Student: The target is a STAS domain-containing protein from Streptomyces: MWLPSQLFEGVIPFTISTQYLDDTVLLMACGEIDRACEPVCDDVLASLPATLSSVVLDMQKVPFMDVTGLHFLCALHRHTTRHRIQLHTRGWRAQPRYVLDSALHLDLQGADLNIAVRAALDLL

The starting antibody Fv, with its heavy chain (HC) and light chain (LC) each numbered sequentially, is: VH: EVQLVESGGGLVQPGGSLRLSCATSGFTFSNYYMSWVRQPPGKALEWLGFIRNKQEGETTEYSASVKGRFSISRDNSQSILYLQMNTLRAEDSATYYCARGPVDDGYLDYWGQGTSVTVSS VL: DIVMTQSPSSLAVSAGEKVTMSCKSSQSVFDSELQLYALAWYQQKPGQSPKLLIYWASTRKSGVPDRFTGSGSGTDFTLTINGVQAEDLAVYYCKQWDNGHTFGGGTKLELK

Folding the sequences together gives this model.
Amino acid sequence: MWLPSQLFEGVIPFTISTQYLDDTVLLMACGEIDRACEPVCDDVLASLPATLSSVVLDMQKVPFMDVTGLHFLCALHRHTTRHRIQLHTRGWRAQPRYVLDSALHLDLQGADLNIAVRAALDLL
Amino acid sequence: EVQLVESGGGLVQPGGSLRLSCATSGFTFSNYYMSWVRQPPGKALEWLGFIRNKQEGETTEYSASVKGRFSISRDNSQSILYLQMNTLRAEDSATYYCARGPVDDGYLDYWGQGTSVTVSS
Amino acid sequence: DIVMTQSPSSLAVSAGEKVTMSCKSSQSVFDSELQLYALAWYQQKPGQSPKLLIYWASTRKSGVPDRFTGSGSGTDFTLTINGVQAEDLAVYYCKQWDNGHTFGGGTKLELK
């Protein structure tokens, strides 16, 4: 019987797959996002070519996220803004969408959270 | 697990040279900017320079205090960052840190433990 | 280069107290493309390397306790520790990267 190391932590492993079509990349996130996911998120961000025309972040397989998911979204928004890449998000499940909505309504000192969330929801 | 480990520090005479290494693991090294920062004993942190990632041509930038004397390079196949220090002076005595920055941002999210350089006669 | 001035240079407080320390830049560190301030705060405990606490002026790095808050705008920035604990004994540095790369001189926090 094969037992991956993630089963010993009691969580669904988090992954992000990258699929390129021309100068668009699809980032398919899968699993729960928490602090342990930060290295995976960082490495995906660092891999993105500055020459892309667009990035699509698909969240349909992410049932849960904490503030680490917001930080990933913020970093993705900063990267795409600096390189003039179009950022699109889709597939927000109920709990991650609640996290986004909560970030919009809180008096947060992290202005990049508010900007990135508004951009992801097409509110800018 | 992101790890950065500096080595190559030691005692050197004024006017001498020393090469520092920073071995890295836990991330795709060639995709990141890498920085060197130093701290003289009991004093503040001082940024020395960085080297860009492979995609951006691995170009370097330096602080005025070390430009022309220090050189940053990288070996992407071995995931090692280097600092070549020439024409060393007493004021270059410090702990030297390597640090990783996120792409496009200038803050330093992971730091090594440092290696000590002493320049004295 | 942008000069970063931190004050006070040192302070001593009792555990549980609120601590405020200042970082002032000689000119704006506002990134107009991103609409964010290019400023970070670092903690360096005795004998340790620096650790990132806060970036883009107010965003806490993952794993940093909620008692740490970054704030400010323009040229005036503040790190607040609300309910100081014994493990917070450290020197705190700000750093800007909007024009060049510059650390402040540090604020040393001591506990009574």
């Amino acid at each position: 019987m094969w037992l991956p190391s993630q089963l010993f932590e009691g969580v669904i492993p988090f992954t992000i797959s990258t699929q390129y079509l021309d100068d668009t990349v699809l980032l398919m996130a899968c699993g729960e996002i928490d602090r342990a996911c930060e290295p995976v998120c960082d490495d995906v961000l660092a891999s993105l070519p500055a020459t892309l025309s667009s990035v699509v972040l698909d969240m349909q397989k992410v049932p849960f996220m904490d503030v680490t998911g917001l930080h990933f979204l913020c970093a993705l928004h900063r990267h795409t803004t600096r390189h003039r890449i179009q950022l699109h998000t889709r597939g927000w499940r109920a709990q991650p969408r609640y996290v986004l909505d909560s970030a919009l309504h809180l008096d947060l000192q992290g202005a990049d959270l508010n900007i990135a969330v508004r951009a992801a929801l097409d509110l800018l | 697990e992101v790890q950065l480990v500096e080595s190559g520090g030691g005692l050197v005479q004024p006017g001498g040279s020393l090469r520092l290494s920073c071995a890295t693991s836990g991330f795709t090294f060639s995709n990141y900017y890498m920085s060197w920062v130093r701290q003289p004993p009991g004093k503040a942190l001082e940024w020395l320079g960085f080297i860009r990632n492979k995609q951006e041509g691995e170009t370097t930038e330096y602080s005025a205090s070390v430009k022309g004397r220090f050189s940053i390079s990288r070996d992407n196949s071995q995931s090692i960052l280097y600092l070549q220090m020439n024409t060393l002076r007493a004021e270059d005595s410090a702990t030297y840190y390597c640090a990783r920055g996120p792409v496009d941002d200038g803050y330093l999210d992971y730091w090594g433990q440092g290696t000590s350089v002493t320049v004295s006669s | 280069d942008i000069v970063m001035t931190q004050s006070p240079s040192s302070l001593a407080v009792s555990a549980g107290e609120k601590v405020t320390m200042s970082c002032k830049s000689s000119q704006s560190v506002f990134d107009s493309e991103l609409q964010l301030y290019a400023l970070a705060w670092y903690q360096q405990k005795p004998g340790q390397s620096p650790k990132l606490l806060i970036y883009w002026a107010s965003t806490r790095k993952s794993g940093v306790p909620d008692r740490f808050t970054g704030s400010g705008s323009g040229t005036d920035f503040t790190l607040t520790i609300n309910g100081v604990q014994a493990e917070d004994l450290a020197v705190y540095y700000c750093k800007q990267w909007d024009n060049g790369h510059t650390f402040g001189g540090g604020t040393k926090l001591e506990l009574k």

Tutor: All the structures and binding effects we discuss are computed predictions, not measurements.

Student: The first step swaps HC Tyr107 to Asp in CDR-H3. The tyrosine hydrogen-bonds to target Arg78. What happens?

Tutor: Predicted binding is reduced. Asp107 makes no lasting contact, and nearby contacts with target Arg82 and His83 are lost. An acid might seem a good partner for arginine, but this one is probably too short. The starting design remains our reference.

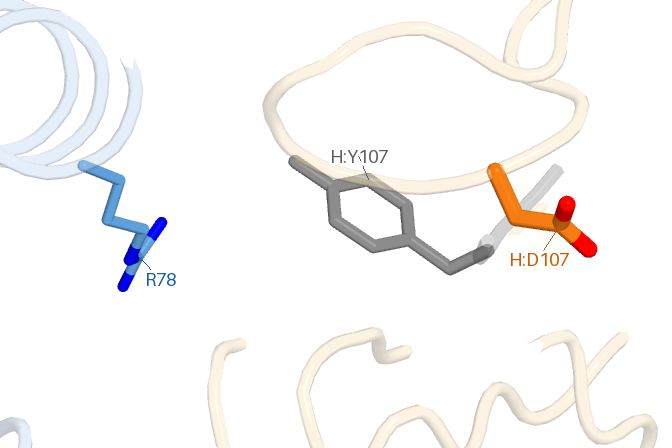
HC Tyr107 to Asp beside Arg78, with the old side chain gray, the new one orange and target residues blue. The close-ups each come from a single predicted structure, whose polar contacts are dashed; some don't hold up in repeat predictions, and the text doesn't count them.

Student: What about LC Glu33 to Lys, Tyr55 to Lys and Trp56 to Tyr together? Glu33 forms a salt bridge with target Arg82, Tyr55 grazes His71 and Arg78, and Trp56 rests against Arg78.

Tutor: The calculation disfavors the set. Tyr56 still lies against Arg78 and adds a hydrogen bond to Arg82, but Lys33 only brushes the target, and Lys55 sits near the positive Arg78. Repulsion is plausible, though no swap can be blamed individually.

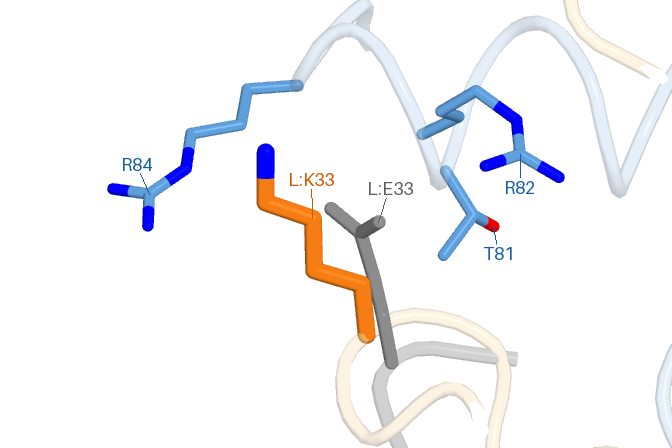
LC Glu33 to Lys, with target Thr81, Arg82 and Arg84.

Student: And LC Asp98 to Glu, in CDR-L3, where the aspartate has no stable contact?

Tutor: That is predicted to be neutral. The longer acid doesn't engage the target either.

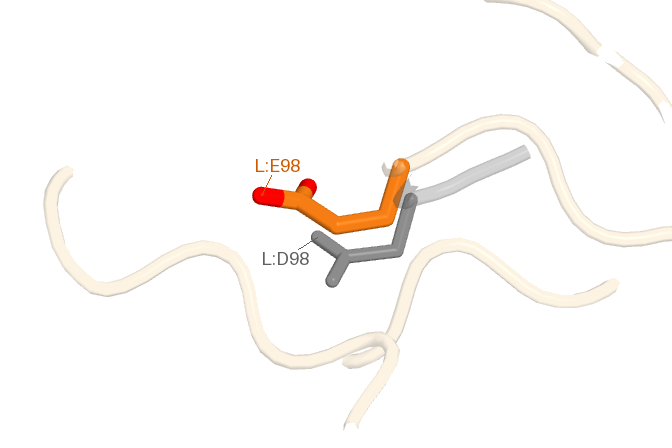
LC Asp98 to Glu, with no target residue near enough to draw.

Student: Suppose LC Glu33 goes to Leu on its own, giving up the salt bridge to target Arg82?

Tutor: Predicted binding is essentially unchanged. Leucine lies against Arg82, so nonpolar contact may compensate for an exposed charge pair that contributes little. We keep Glu33.

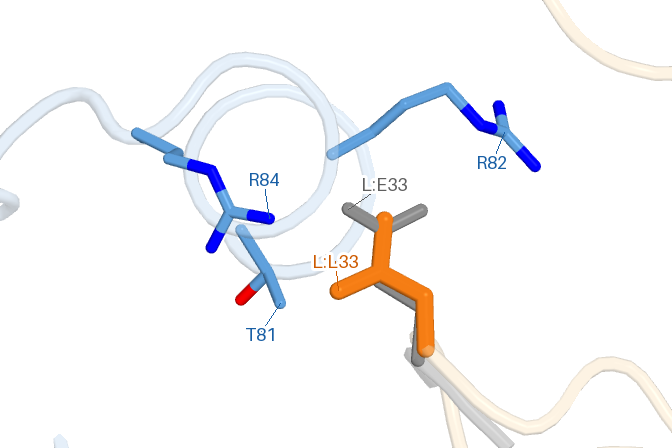
LC Glu33 to Leu, near target Thr81, Arg82 and Arg84.

Student: Next is HC Asp109 to Lys, in CDR-H3. The aspartate sits close to target Asp42.

Tutor: Computed binding goes up. Lys109 forms a salt bridge with Asp42, so the likely reason is that repulsion becomes attraction. Elsewhere, HC Asp105 gains a salt bridge to target Arg82, while LC Lys61 loses its bridge to Glu38. This design becomes the reference.

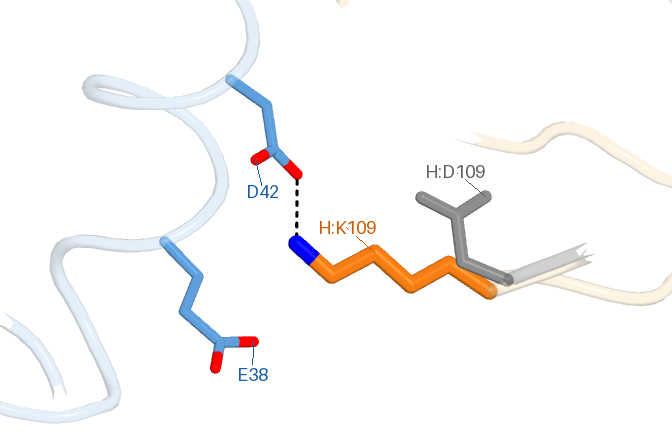
HC Asp109 to Lys, with target Glu38 and Asp42.

Student: How does LC Ser58 to Asn compare? This CDR-L2 serine only skims target Gln109 and Gly110.

Tutor: By the model, it is about as likely to bind. Asparagine skims the same loop, apparently too lightly to matter, and Ser58 stays.

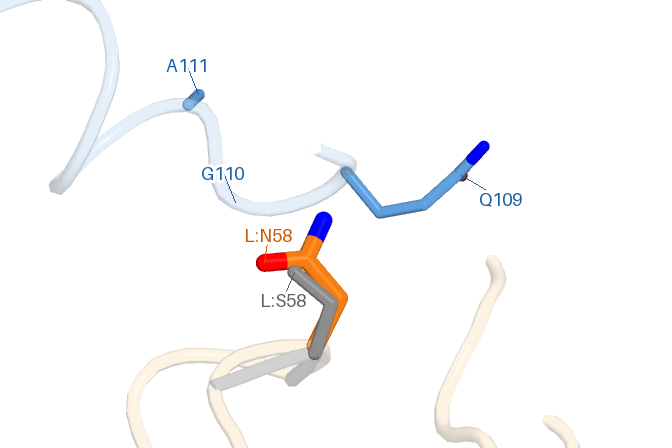
LC Ser58 to Asn, beside target Gln109, Gly110 and Ala111.

Student: What about LC Glu33 to Leu in this reference, where the glutamate pairs with target Arg84?

Tutor: Again the swap is predicted to be neutral, and it isn't kept. Leucine settles against target Thr81 and Arg82, suggesting that either a charge pair or nonpolar contact will serve here.

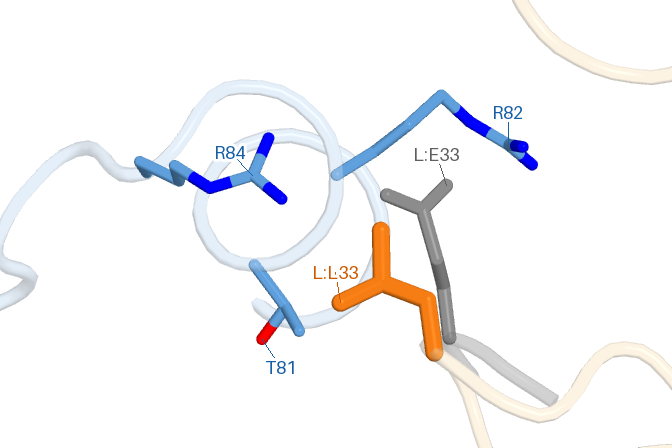
LC Glu33 to Leu, shown with target Thr81, Arg82 and Arg84.

Student: Now HC Arg100 to Leu. This CDR-H3 arginine has a salt bridge to target Asp42.

Tutor: The swap is predicted to be deleterious. Leu100 has no persistent contact. HC Tyr110 picks up a hydrogen bond to Asp42 and HC Lys109 a salt bridge to Glu38, but these apparently cannot replace the arginine's charge and reach.

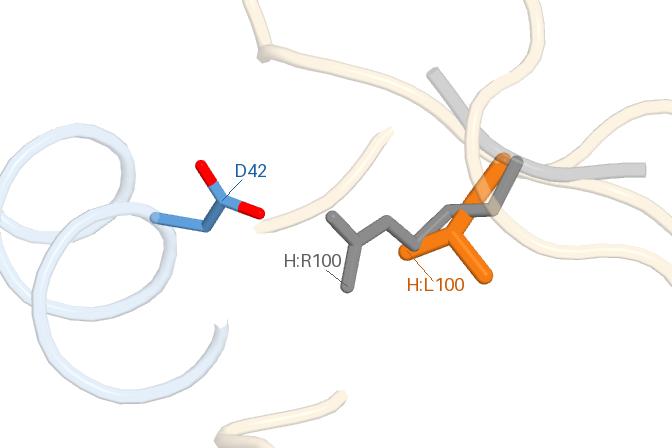
HC Arg100 to Leu, with target Asp42.

Student: And LC Leu34 to Phe, in CDR-L1? The leucine nestles against target Arg78, Thr81 and Arg82.

Tutor: Computed binding goes down sharply. Phenylalanine touches the same residues, so its own contacts don't explain the drop. However, LC Asp31 and Glu33 lose their salt bridges, and LC Leu36 comes away from Arg78. The larger ring may unsettle the loop around it.

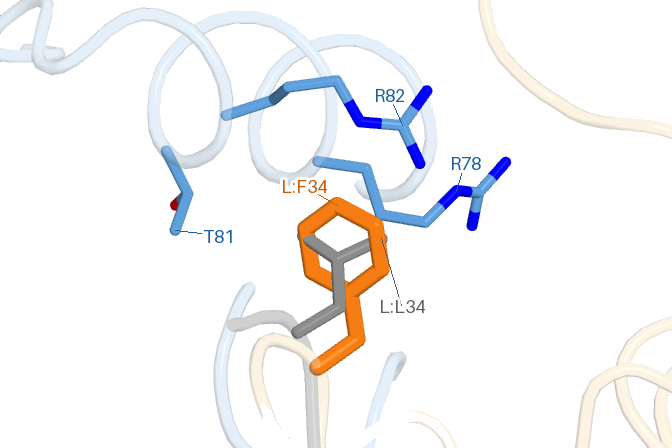
LC Leu34 to Phe, against target Arg78, Thr81 and Arg82.

Student: What of HC Tyr32 to Phe, in CDR-H1? The tyrosine hydrogen-bonds to target Asp43 and the backbone of Asp42 and Asp43, and leans on Asp43 and Ala46.

Tutor: Predicted binding stays about level. Phenylalanine loses the hydrogen bonds but lies against Asp42, Asp43 and Ala46, which suggests that the ring matters more than its hydroxyl. Tyr32 stays.

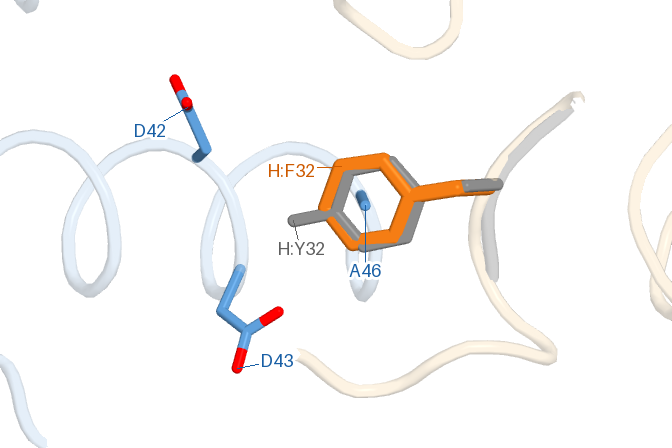
HC Tyr32 to Phe, with target Asp42, Asp43 and Ala46.

Student: This step combines HC Val103 to Gln, HC Asp104 to Met and LC Thr59 to Tyr. Val103 touches target Ala46. Asp104 hydrogen-bonds to His79 and His83 and contacts Arg82, while Thr59 grazes His71 and Asp112.

Tutor: That design is much less likely to bind, by the model. It has no reliable predicted placement on the target, so I can't describe new contacts. Removing the histidines' partner could contribute, as could the changes in size and polarity at the other positions.

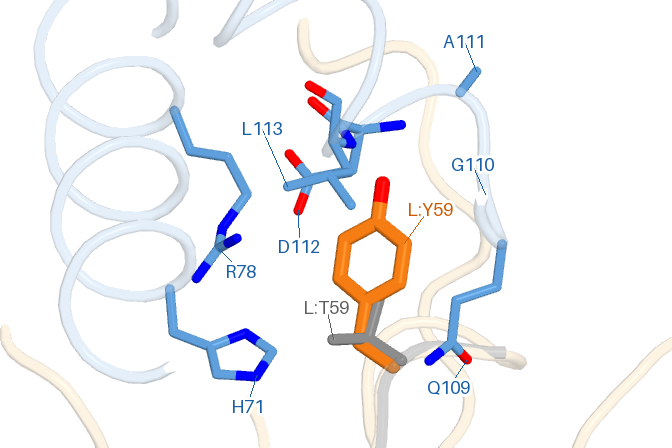
LC Thr59 to Tyr, overlaid on the earlier pose, near target His71, Arg78 and Asp112.

Student: Take LC Asp31 to Thr, Leu36 to Pro and Trp56 to Arg. Asp31 pairs with target Arg82, Leu36 contacts Arg78 and Asp112, and Trp56 lies against Arg78.

Tutor: The calculation strongly disfavors them. Thr31 and Pro36 make no stable contact, and Arg56 puts a positive charge beside Arg78. The binder shifts, and HC Thr28 and Gln55 lose their hydrogen bonds. Disrupting the surroundings of Arg78 and Arg82 probably costs a lot, but the swaps' effects can't be separated.

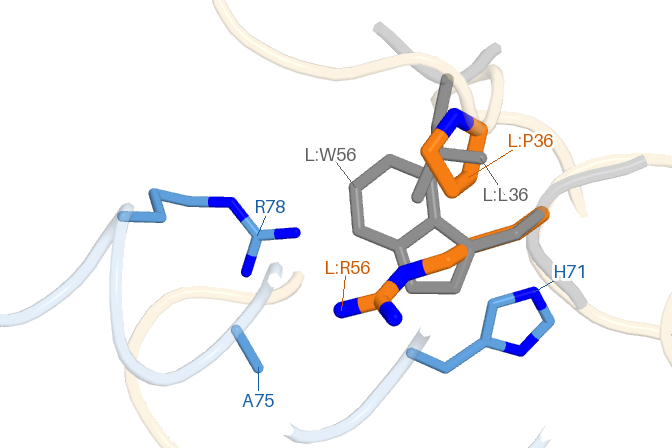
LC Trp56 to Arg and Leu36 to Pro, with the old binder overlaid on the new pose, near target His71, Ala75 and Arg78.

Student: How about HC Asn31 to Met, Val103 to Leu and Tyr110 to Glu? The first two touch target Ala46, and Tyr110 brushes Glu38, Pro39 and Asp42.

Tutor: Predicted binding is greatly reduced. Met31 and Leu103 keep Ala46 and extend to Ser47 and His79, respectively, while Glu110 makes no lasting contact. HC Thr28 and Gln55 each lose a backbone hydrogen bond. Extra bulk near Ala46, or a new acid near the acidic patch, could be responsible.

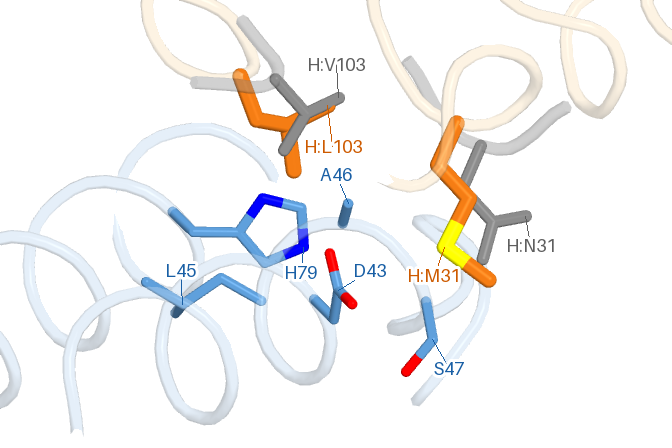
HC Val103 to Leu and Asn31 to Met, around target Ala46, Ser47 and His79.

Student: And HC Thr28 to Ala, Gln55 to Arg and Pro102 to Gln? Thr28 hydrogen-bonds to target Asp43 through both backbone and side chain, Gln55 bonds to the Ala50 backbone, and Pro102 has no regular contact.

Tutor: Together they are predicted to be beneficial. Ala28 keeps the backbone bond to Asp43. Arg55, in CDR-H2, hydrogen-bonds to the backbone of Ser47 and Leu48 and rests on Pro49. Gln102 hydrogen-bonds to Asp42, and HC Lys109 now also pairs with Glu38. The added polar contacts plausibly outweigh those lost, though no single swap can take the credit. This becomes the reference.

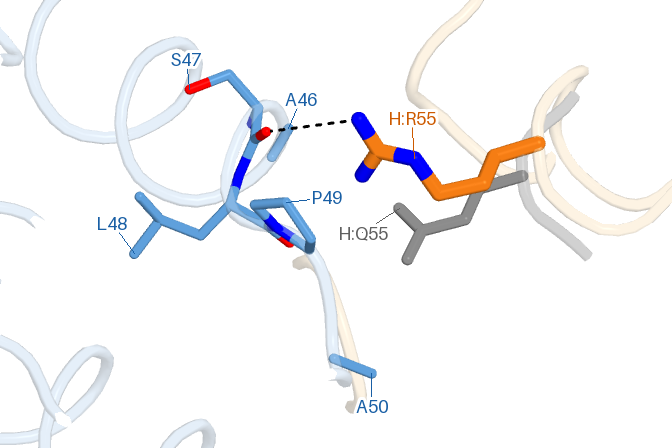
HC Gln55 to Arg, beside target Ser47, Leu48, Pro49 and Ala50.

Student: What happens with HC Arg100 to Tyr? The arginine still pairs with target Asp42.

Tutor: Computed binding goes down. Tyr100 finds no stable partner, although HC Gln102 gains contact with target Leu45 and Ala75, and HC Tyr110 bonds to Asp42. As with leucine, the lost salt bridge is the likely cause.

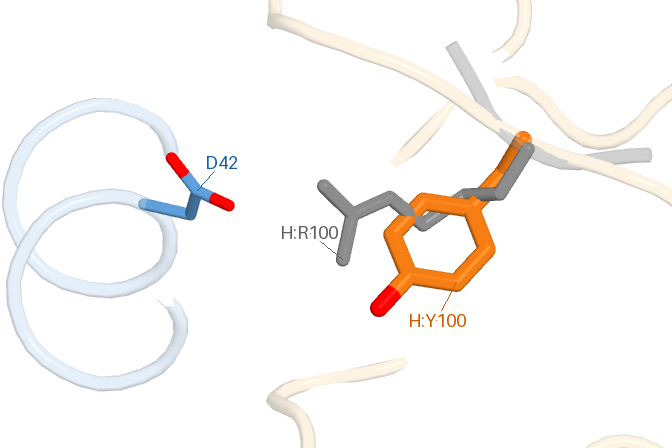
HC Arg100 to Tyr, with target Asp42.

Student: Which design comes out best overall?

Tutor: The one carrying HC Thr28 to Ala, Gln55 to Arg, Pro102 to Gln and Asp109 to Lys, with LC unchanged. Its predicted binding is greatly improved over the start, and its interface is modelled with confidence: VH: EVQLVESGGGLVQPGGSLRLSCATSGFAFSNYYMSWVRQPPGKALEWLGFIRNKREGETTEYSASVKGRFSISRDNSQSILYLQMNTLRAEDSATYYCARGQVDDGYLKYWGQGTSVTVSS VL: DIVMTQSPSSLAVSAGEKVTMSCKSSQSVFDSELQLYALAWYQQKPGQSPKLLIYWASTRKSGVPDRFTGSGSGTDFTLTINGVQAEDLAVYYCKQWDNGHTFGGGTKLELK

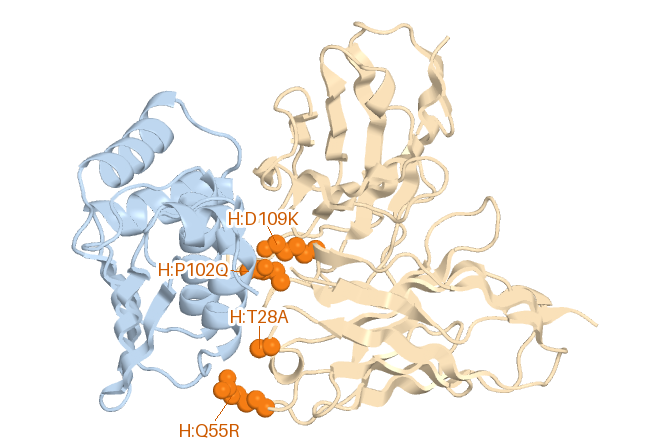
The final complex, with the target pale blue, the binder pale orange and side chains that differ from the start as orange spheres.

Student: So what does this target want from a binder?

Tutor: The predictions favor matching two oppositely charged patches. At the acidic one, around target Glu38 and Asp42, they favor long positive side chains: HC Arg100 and Lys109. An aromatic ring at HC 32 suits the neighboring helix surface. Hydrogen-bond donors at HC 55 and 102 also appear to fit, though they are supported only as part of a set.

At the basic patch, around target Arg78 and Arg82, they favor HC Tyr107 and LC Leu34. The best design also retains acids at HC 104, HC 105 and LC 31, and packing from LC Leu36 and Trp56, none of them tested alone. LC 33 accepts Glu or Leu, while LC 58 and 98 tolerate the conservative swaps tried.

The predictions argue against an acid at HC 109, an uncharged residue at HC 100, a short acid at HC 107 and a bulky ring at LC 34. Less certainly, since the evidence comes from combined swaps, they disfavor positive charges beside Arg78 and larger side chains against Ala46.